Biochemist: The target is the universal stress protein UspA from Paracoccaceae: MYRKIVFPVDLTHIDQLARALQTAIDLALHYKAEICFLGVTGTAPSAIARTPHDYENKLAAFASEQGLAHGLTTSFKACLSHDPTIDTDKTLLAAIEELGGDLVVMQTHAPQALDYVWAGHGDTIAARSQASVFLVR

The starting design is a 90-residue minibinder: SMYEDLKRKADEASGGKYEVTSIEEEENDEFRTIIINLRRKDGSTKIKVAVSRAKDGRKVLVAYSETPEEELAKLLAKGLKEVAKKYLNQ

This is the structural model for those sequences.
């Protein structure tokens, strides 16, 4: 049914995403699907990465580790955003279309992480994407 | 060397279309990862391949960056994994 699952990840809040991540993993195992981990980073240094190149390396390692831990084929895409408060919906929608993802699994909110990069964007993705969308609370 | 072996494999797996530009490492408490950066020889398209080993085992797996040339990225990932596994398991 599904072949490529897109999982928007926030590398600084992975512990807050356990339920959504496990959901994506379980679905990928069930359907023998690939997971693409989708990240967004700005140009300014952050706690996880000093540069977009460094961010992409962290995302790449994360994707490879998840694949190893669960026996899954994984890929990754790091998107650059200058203004996450304005660009995040457009960035995510464009990336999902470009990736050819047929299912998006994402955490809608992280109550203990107010700066969760994808917080509140799930409703727009569900309304506007051609992909199926699984919003995890 | 690992660099020379990875360069040769990238050329073979991509039919001469991609070259290795750099190799980096990422490490945490549980995993060791080799990061292989590639660029298309006749353009500006880049591929990144990450090969990870859990520190408490010998199993290795690979992830690749998304690209319009998905089939080529998969071939690169498969070939580079085999070479990187040799060095990760030393």
């Amino acid at each position: 049914m599904y072949r490529k699952i897109v999982f928007p990840v926030d590398l600084t809040h992975i512990d807050q995403l356990a339920r959504a991540l496990q959901t994506a993993i379980d679905l990928a195992l069930h359907y023998k699907a690939e997971i693409c981990f989708l990240g967004v980073t700005g140009t300014a240094p952050s706690a996880i990465a000093r540069t977009p190149h460094d961010y992409e390396n962290k995302l790449a390692a994360f994707a490879s580790e998840q694949g190893l831990a669960h026996g899954l084929t994984t890929s990754f895409k790091a998107c650059l955003s200058h203004d996450p408060t304005i660009d995040t919906d457009k960035t995510l929608l464009a990336a999902i279309e470009e990736l050819g993802g047929d299912l998006v699994v994402m955490q809608t909110h992280a109550p203990q992480a107010l700066d969760y990069v994808w917080a509140g964007h799930g409703d727009t993705i569900a309304a506007r994407s051609q992909a199926s969308v699984f919003l995890v609370r | 060397s690992m660099y020379e072996d990875l360069k040769r494999k990238a050329d073979e797996a991509s039919g001469g279309k991609y070259e290795v530009t750099s190799i980096e490492e990422e490490e945490n408490d549980e995993f060791r990862t080799i990061i292989i950066n590639l660029r298309r020889k006749d353009g500006s398209t880049k591929i990144k391949v990450a090969v990870s080993r859990a520190k408490d085992g010998r199993k290795v797996l690979v992830a690749y960056s998304e690209t319009p040339e998905e089939e080529l990225a998969k071939l690169l990932a498969k070939g580079l994994k085999e070479v990187a596994k040799k060095y990760l398991n030393q």

Where do they meet?

Structural biologist: The binder's sheet lies across the target's helix from His53 to Leu68, and its fourth strand pairs with the target's strand at Phe76. All structures and outcomes here come from computation, not from an assay.

Biochemist: Take Lys59→Phe with Lys74→Glu. The lysines touch target Leu68 and Glu34, respectively. True or false: predicted affinity rises?

Structural biologist: False; it falls sharply, and no reliable pose emerges. Replacing Lys74's salt bridge with like charges plausibly contributes.

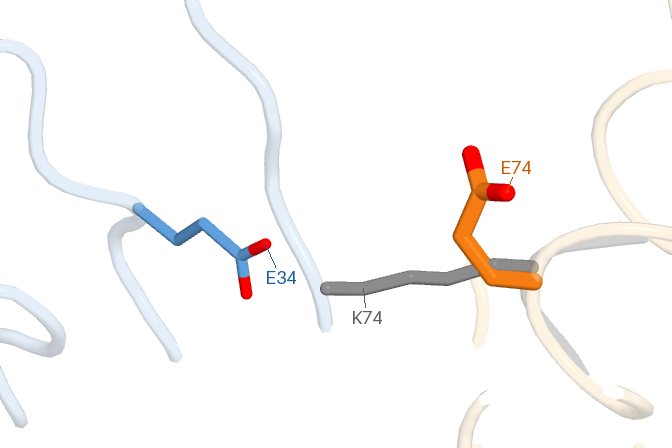
Lys74→Glu overlaid on the starting pose near target Glu34, with the old side chain gray, the new orange and target residues blue. Throughout, dashed lines are the polar contacts of just the one model drawn; the description keeps to bonds found in a majority of the models.

Biochemist: Binder Phe31 rests on target Glu65 and Leu68, and Leu61 on Gly67 and Leu68. How do Phe31→Leu and Leu61→Ile affect the computed favourability of binding?

Structural biologist: It goes down. Leu31 misses target Leu68, Ile61 keeps its predecessor's contacts, and binder Asn28 loses its hydrogen bond to Glu65. Either mutation could be responsible.

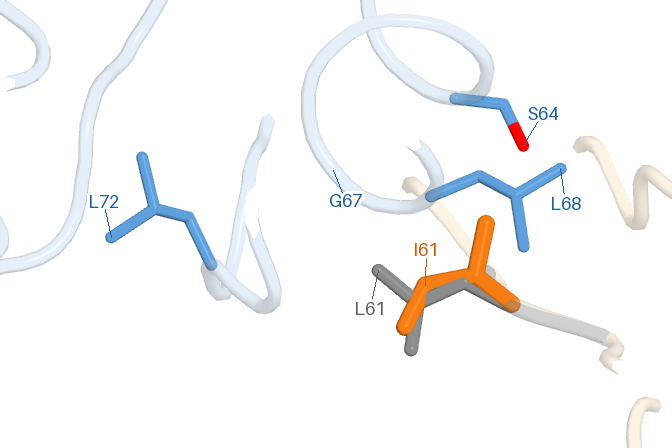
Leu61→Ile beside target Ser64, Gly67 and Leu68.

Biochemist: Binder Glu24 hydrogen-bonds to target His53 and Asn57. Does Glu24→His with Phe31→Gly bind more tightly in the model?

Structural biologist: No; predicted binding is much weaker, with no dependable pose. Disrupting both those bonds and Phe31's packing may be too much.

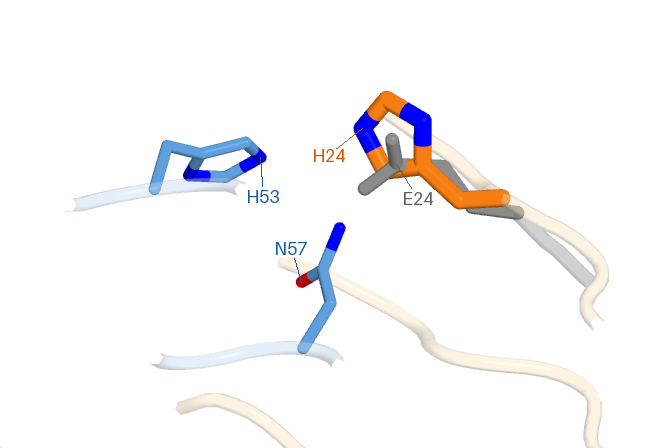
Glu24→His near target His53 and Asn57.

Biochemist: Binder Asn28 bonds to target Glu65; Lys48 touches Phe76, salt-bridges Glu56 and bonds to Asn57. True or false: Asn28→Tyr with Lys48→Ile boosts predicted affinity?

Structural biologist: False; it drops steeply. Tyr28 only grazes Glu65, while Ile48 retains packing without the polar bonds. Losing Asn28's hydrogen bond may matter, though nothing isolates it.

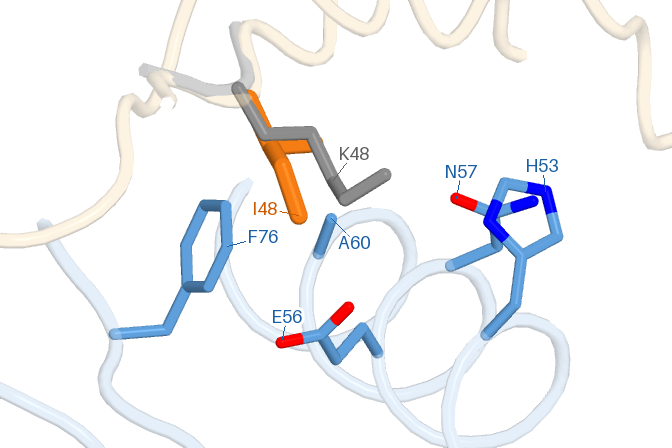
Lys48→Ile among target Glu56, Asn57 and Phe76.

Biochemist: Binder Tyr64 bonds to target Glu34 and pairs with Phe76's backbone. What does Tyr64→Phe, alongside Glu24→Val, do to computed favourability?

Structural biologist: It goes down. Both positions lose their hydrogen bonds, and binder Lys74 loses its salt bridge. Valine cannot replace Glu24's polar contacts, which may contribute.

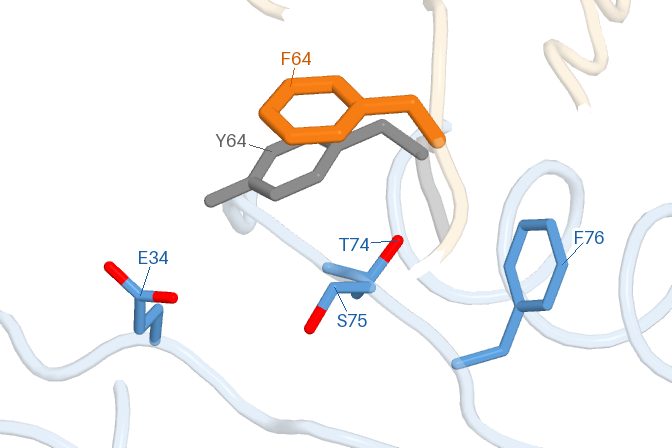
Tyr64→Phe near target Glu34, Ser75 and Phe76.

Biochemist: Binder Ala63 nestles against the target's Ala63, Ser64 and Phe76. Is Ala63→Pro with Glu24→Gln expected to bind more tightly?

Structural biologist: No, far more weakly. Gln24 bonds only to target Asn57, and Pro63 makes little contact. Proline lacks a backbone NH and probably distorts the pairing strand.

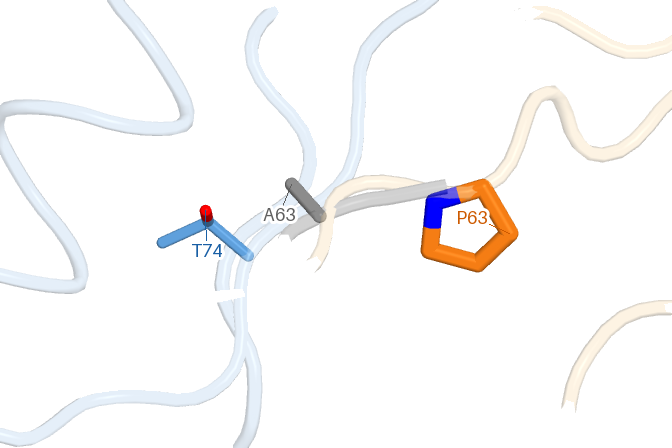
Ala63→Pro near target Thr74, with the old binder overlaid on the new pose.

Biochemist: Binder Thr33 sits on target Ala61, and Val60 skims Leu68. True or false: Thr33→Ile with Val60→Ile raises predicted affinity?

Structural biologist: False; it falls a long way. Both isoleucines keep those contacts, but binder Glu26 loses its hold on Lys58 and Ala61. Extra bulk may shift the sheet.

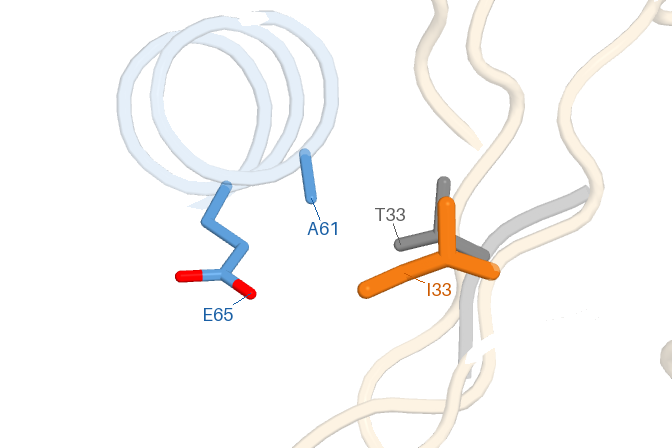
Thr33→Ile beside target Ala61 and Glu65.

Biochemist: Binder Ser52 hydrogen-bonds to target Ser64, and Ala54 brushes Leu68. How does computed favourability respond to Ser52→Tyr with Ala54→Ile?

Structural biologist: It plunges, leaving no trustworthy pose. Tyrosine probably cannot fit where serine lies against the helix.

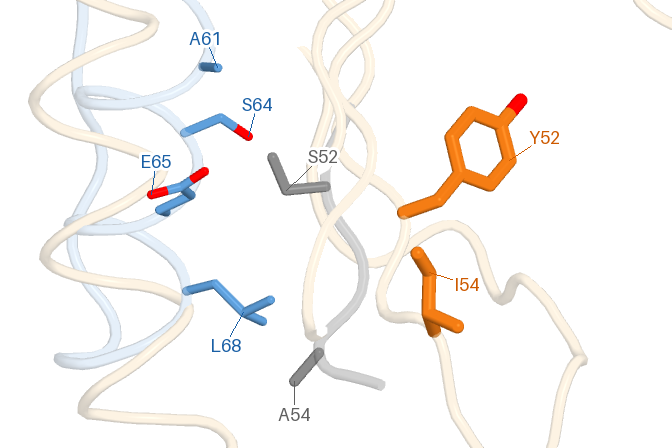
Ser52→Tyr and Ala54→Ile overlaid on the starting pose near target Ser64, Glu65 and Leu68.

Biochemist: Binder Glu26 salt-bridges target Lys58 but sits near Asp54; Glu66 salt-bridges Lys4 and touches Cys36, Ser75 and Leu99. Does Glu26→Leu with Glu66→Gln bind more tightly in the model?

Structural biologist: Yes, it is predicted to, and becomes the incumbent. Leu26 rests on target Asn57, while Gln66 hydrogen-bonds to Lys4 and Ser75 and stays paired with Phe76. Shedding negative charge near target Asp54 and Glu34 may help.

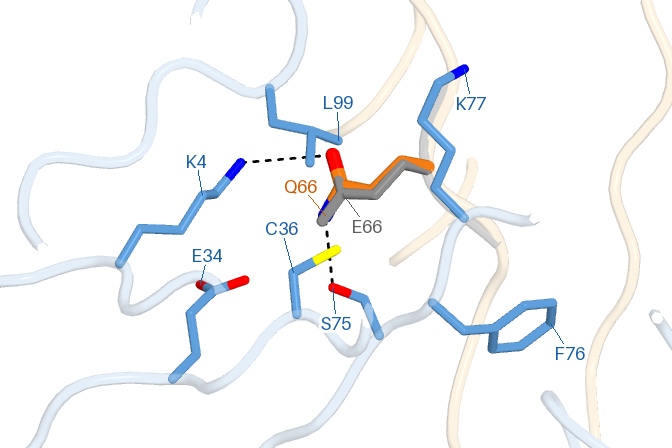
Glu66→Gln among target Lys4, Cys36, Ser75, Phe76 and Leu99.

Biochemist: Binder Ala50 lies on target Ala60, and Ala63 now also meets Thr74. True or false: Ala50→Tyr with Ala63→Thr improves predicted affinity?

Structural biologist: False; it is much lower. Tyr50 reaches target Phe76 and Thr63 bonds to Thr74, but binder Glu24 and Leu26 let go of Asn57. Larger side chains may prop the sheet away.

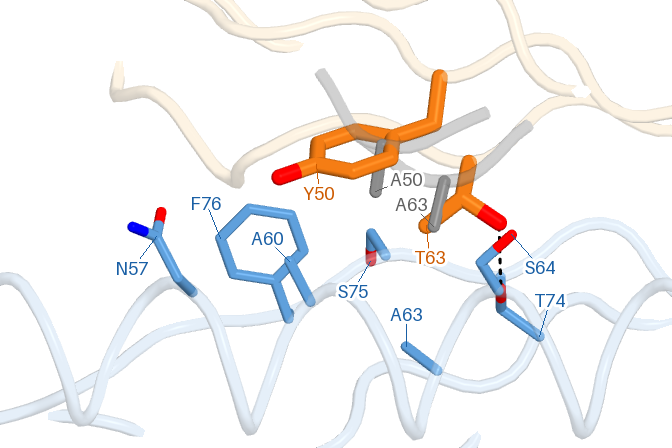
Ala63→Thr and Ala50→Tyr near target Ala60, Ser64, Thr74 and Phe76.

Biochemist: Binder Leu61 still covers target Gly67 and Leu68, with Ala63 tucked against Phe76. How do Leu61→Ile and Ala63→Tyr affect computed favourability?

Structural biologist: It falls heavily, and no convincing pose remains. The ring likely overfills alanine's narrow space, though isoleucine may contribute.

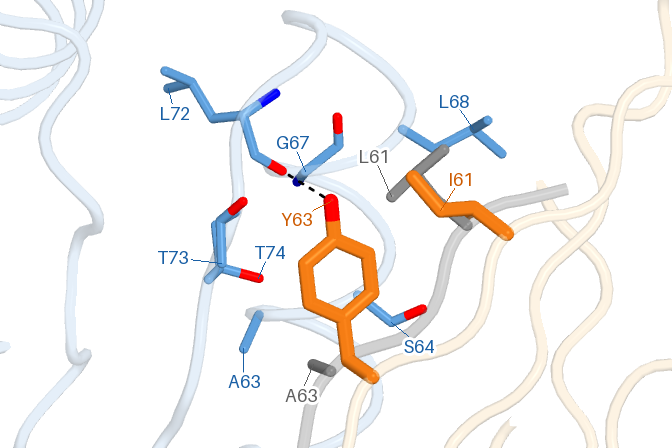
Ala63→Tyr and Leu61→Ile near target Ala63, Ser64, Gly67 and Leu68.

Biochemist: Binder Phe31 and Leu61 both lean on target Leu68. Is Phe31→Asn with Leu61→Gly expected to bind more tightly than the incumbent?

Structural biologist: Yes, the model has it binding more tightly, so both mutations carry forward. Asn31 touches target Glu65 and Gly61 hardly touches anything, but binder Val62 and Tyr64 gain backbone hydrogen bonds to Thr74. Less bulk may let the strands pair further.

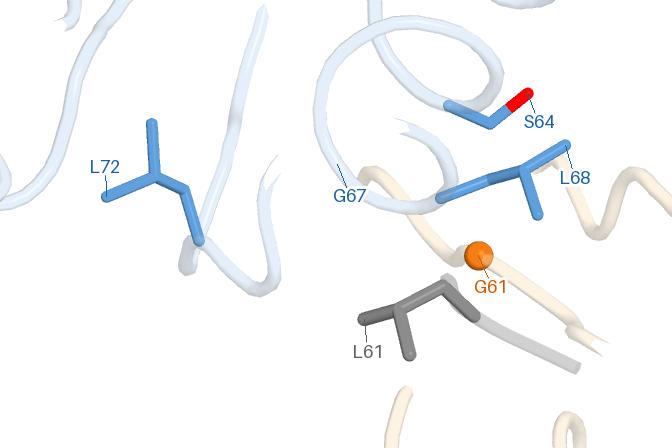
Leu61→Gly beside target Ser64, Gly67 and Leu68.

Biochemist: Binder Tyr64 now pairs with target Thr74 and Phe76; Glu70 salt-bridges Lys4 near Glu34. True or false: Tyr64→Trp with Glu70→Tyr lifts predicted affinity?

Structural biologist: False; it stays about level, so the incumbent stands. Trp64 reaches target Thr73 but loses the Thr74 pairing, and Tyr70 trades the salt bridge for a hydrogen bond to Glu34. Gains and losses may cancel.

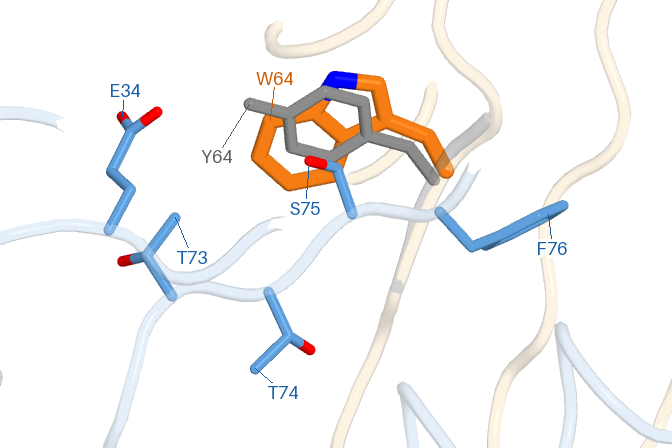
Tyr64→Trp near target Thr73, Thr74 and Phe76.

Biochemist: Binder Gly61 only skirts the helix, and Tyr64 also rests on target Ser75. What do Gly61→Asp and Tyr64→Phe do to computed favourability?

Structural biologist: It is essentially unaffected, and neither is kept. Asp61 contacts target Gly67 and Leu68, perhaps offsetting the lost Thr74 bonds. Phe64 still pairs with Phe76, so the hydroxyl seems dispensable here.

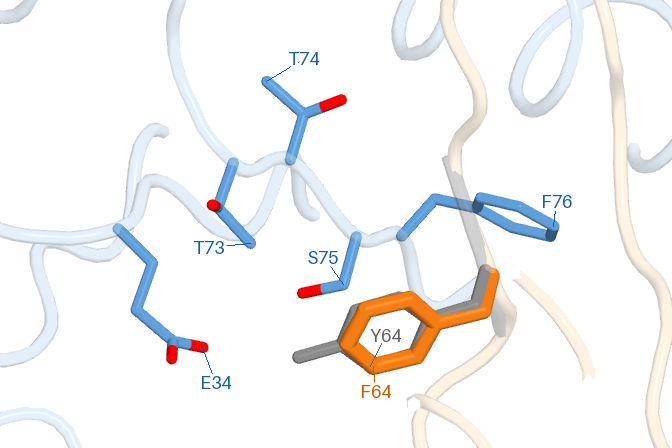
Tyr64→Phe near target Thr74, Ser75 and Phe76.

Biochemist: Binder Leu26 touches target Asn57; Lys48 bonds to it and lies along Glu56 and Phe76. Does Leu26→Glu with Lys48→Met bind more tightly in the model?

Structural biologist: No; predicted binding is essentially unchanged, and the incumbent stays. Glu26 regains its salt bridge to target Lys58, and Met48 preserves the packing. This hints that Gln66 drove the earlier gain, without proving it.

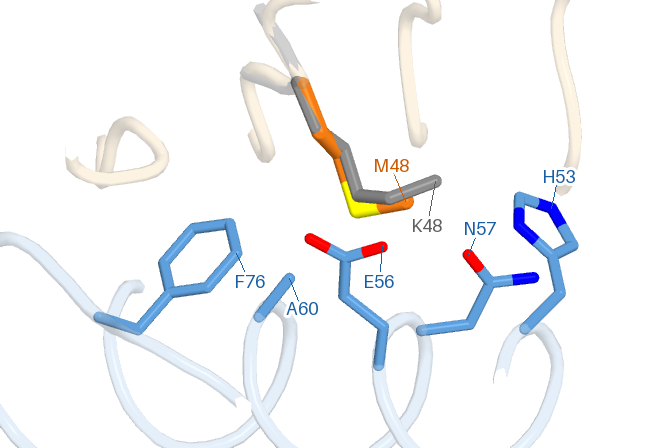
Lys48→Met among target Glu56, Asn57 and Phe76.

Biochemist: Binder Lys48 has those same contacts, and Ala54 still brushes target Leu68. True or false: Lys48→Glu with Ala54→Asn boosts predicted affinity?

Structural biologist: False; it holds roughly steady, and neither is adopted. Asn54 remains peripheral, and Glu48 lies against target Glu56 and Phe76 despite the like charge. Packing apparently matters more than charge there.

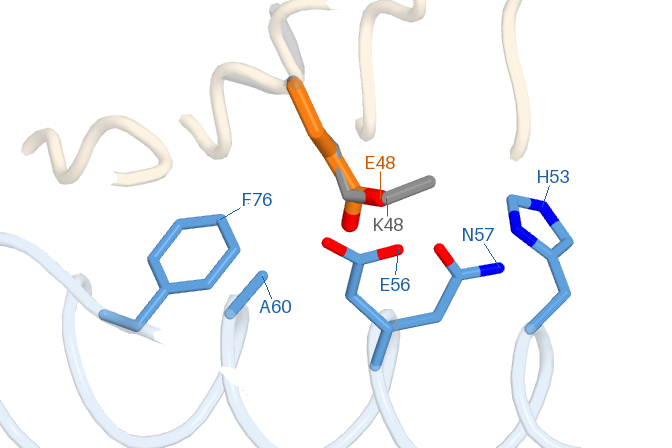
Lys48→Glu among target Glu56, Asn57 and Phe76.

Biochemist: Which design comes out best?

Structural biologist: The one with Glu26→Leu, Phe31→Asn, Leu61→Gly and Glu66→Gln, confidently modelled and predicted to bind far better than the start: SMYEDLKRKADEASGGKYEVTSIEELENDENRTIIINLRRKDGSTKIKVAVSRAKDGRKVGVAYSQTPEEELAKLLAKGLKEVAKKYLNQ

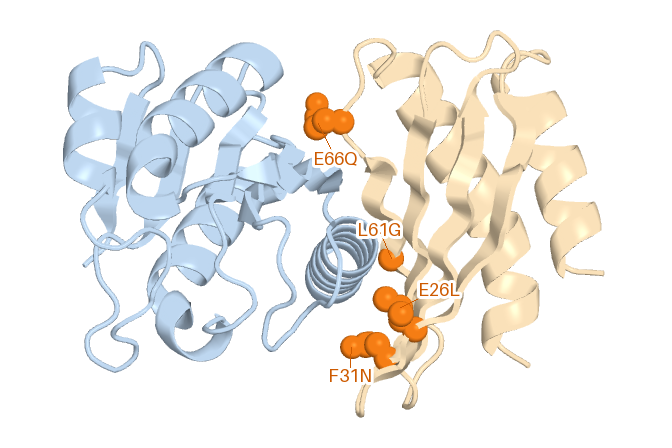
The final complex, target pale blue and binder pale orange, with the mutated side chains as orange spheres.

Biochemist: What does this target want from a binder?

Structural biologist: The predictions favour a close-fitting sheet whose edge, binder residues 62 to 66, pairs with target Thr74 and Phe76, with an aromatic residue at 64 and glutamine at 66 reaching Lys4 and Ser75. They favour small binder residues against the helix: Ala50, Ser52, Thr33 and Ala63, plus Gly61 together with Asn31. Around the rim, they favour keeping binder Glu24 for target His53 and Asn57, Asn28 for Glu65, and Lys74 for Glu34. Binder positions 26 and 48 appear tolerant.

Mutations always come in pairs, so these single-position preferences are inferences. The models argue against bulk beneath the sheet, proline in the pairing strand, and an acid at binder position 74 facing target Glu34.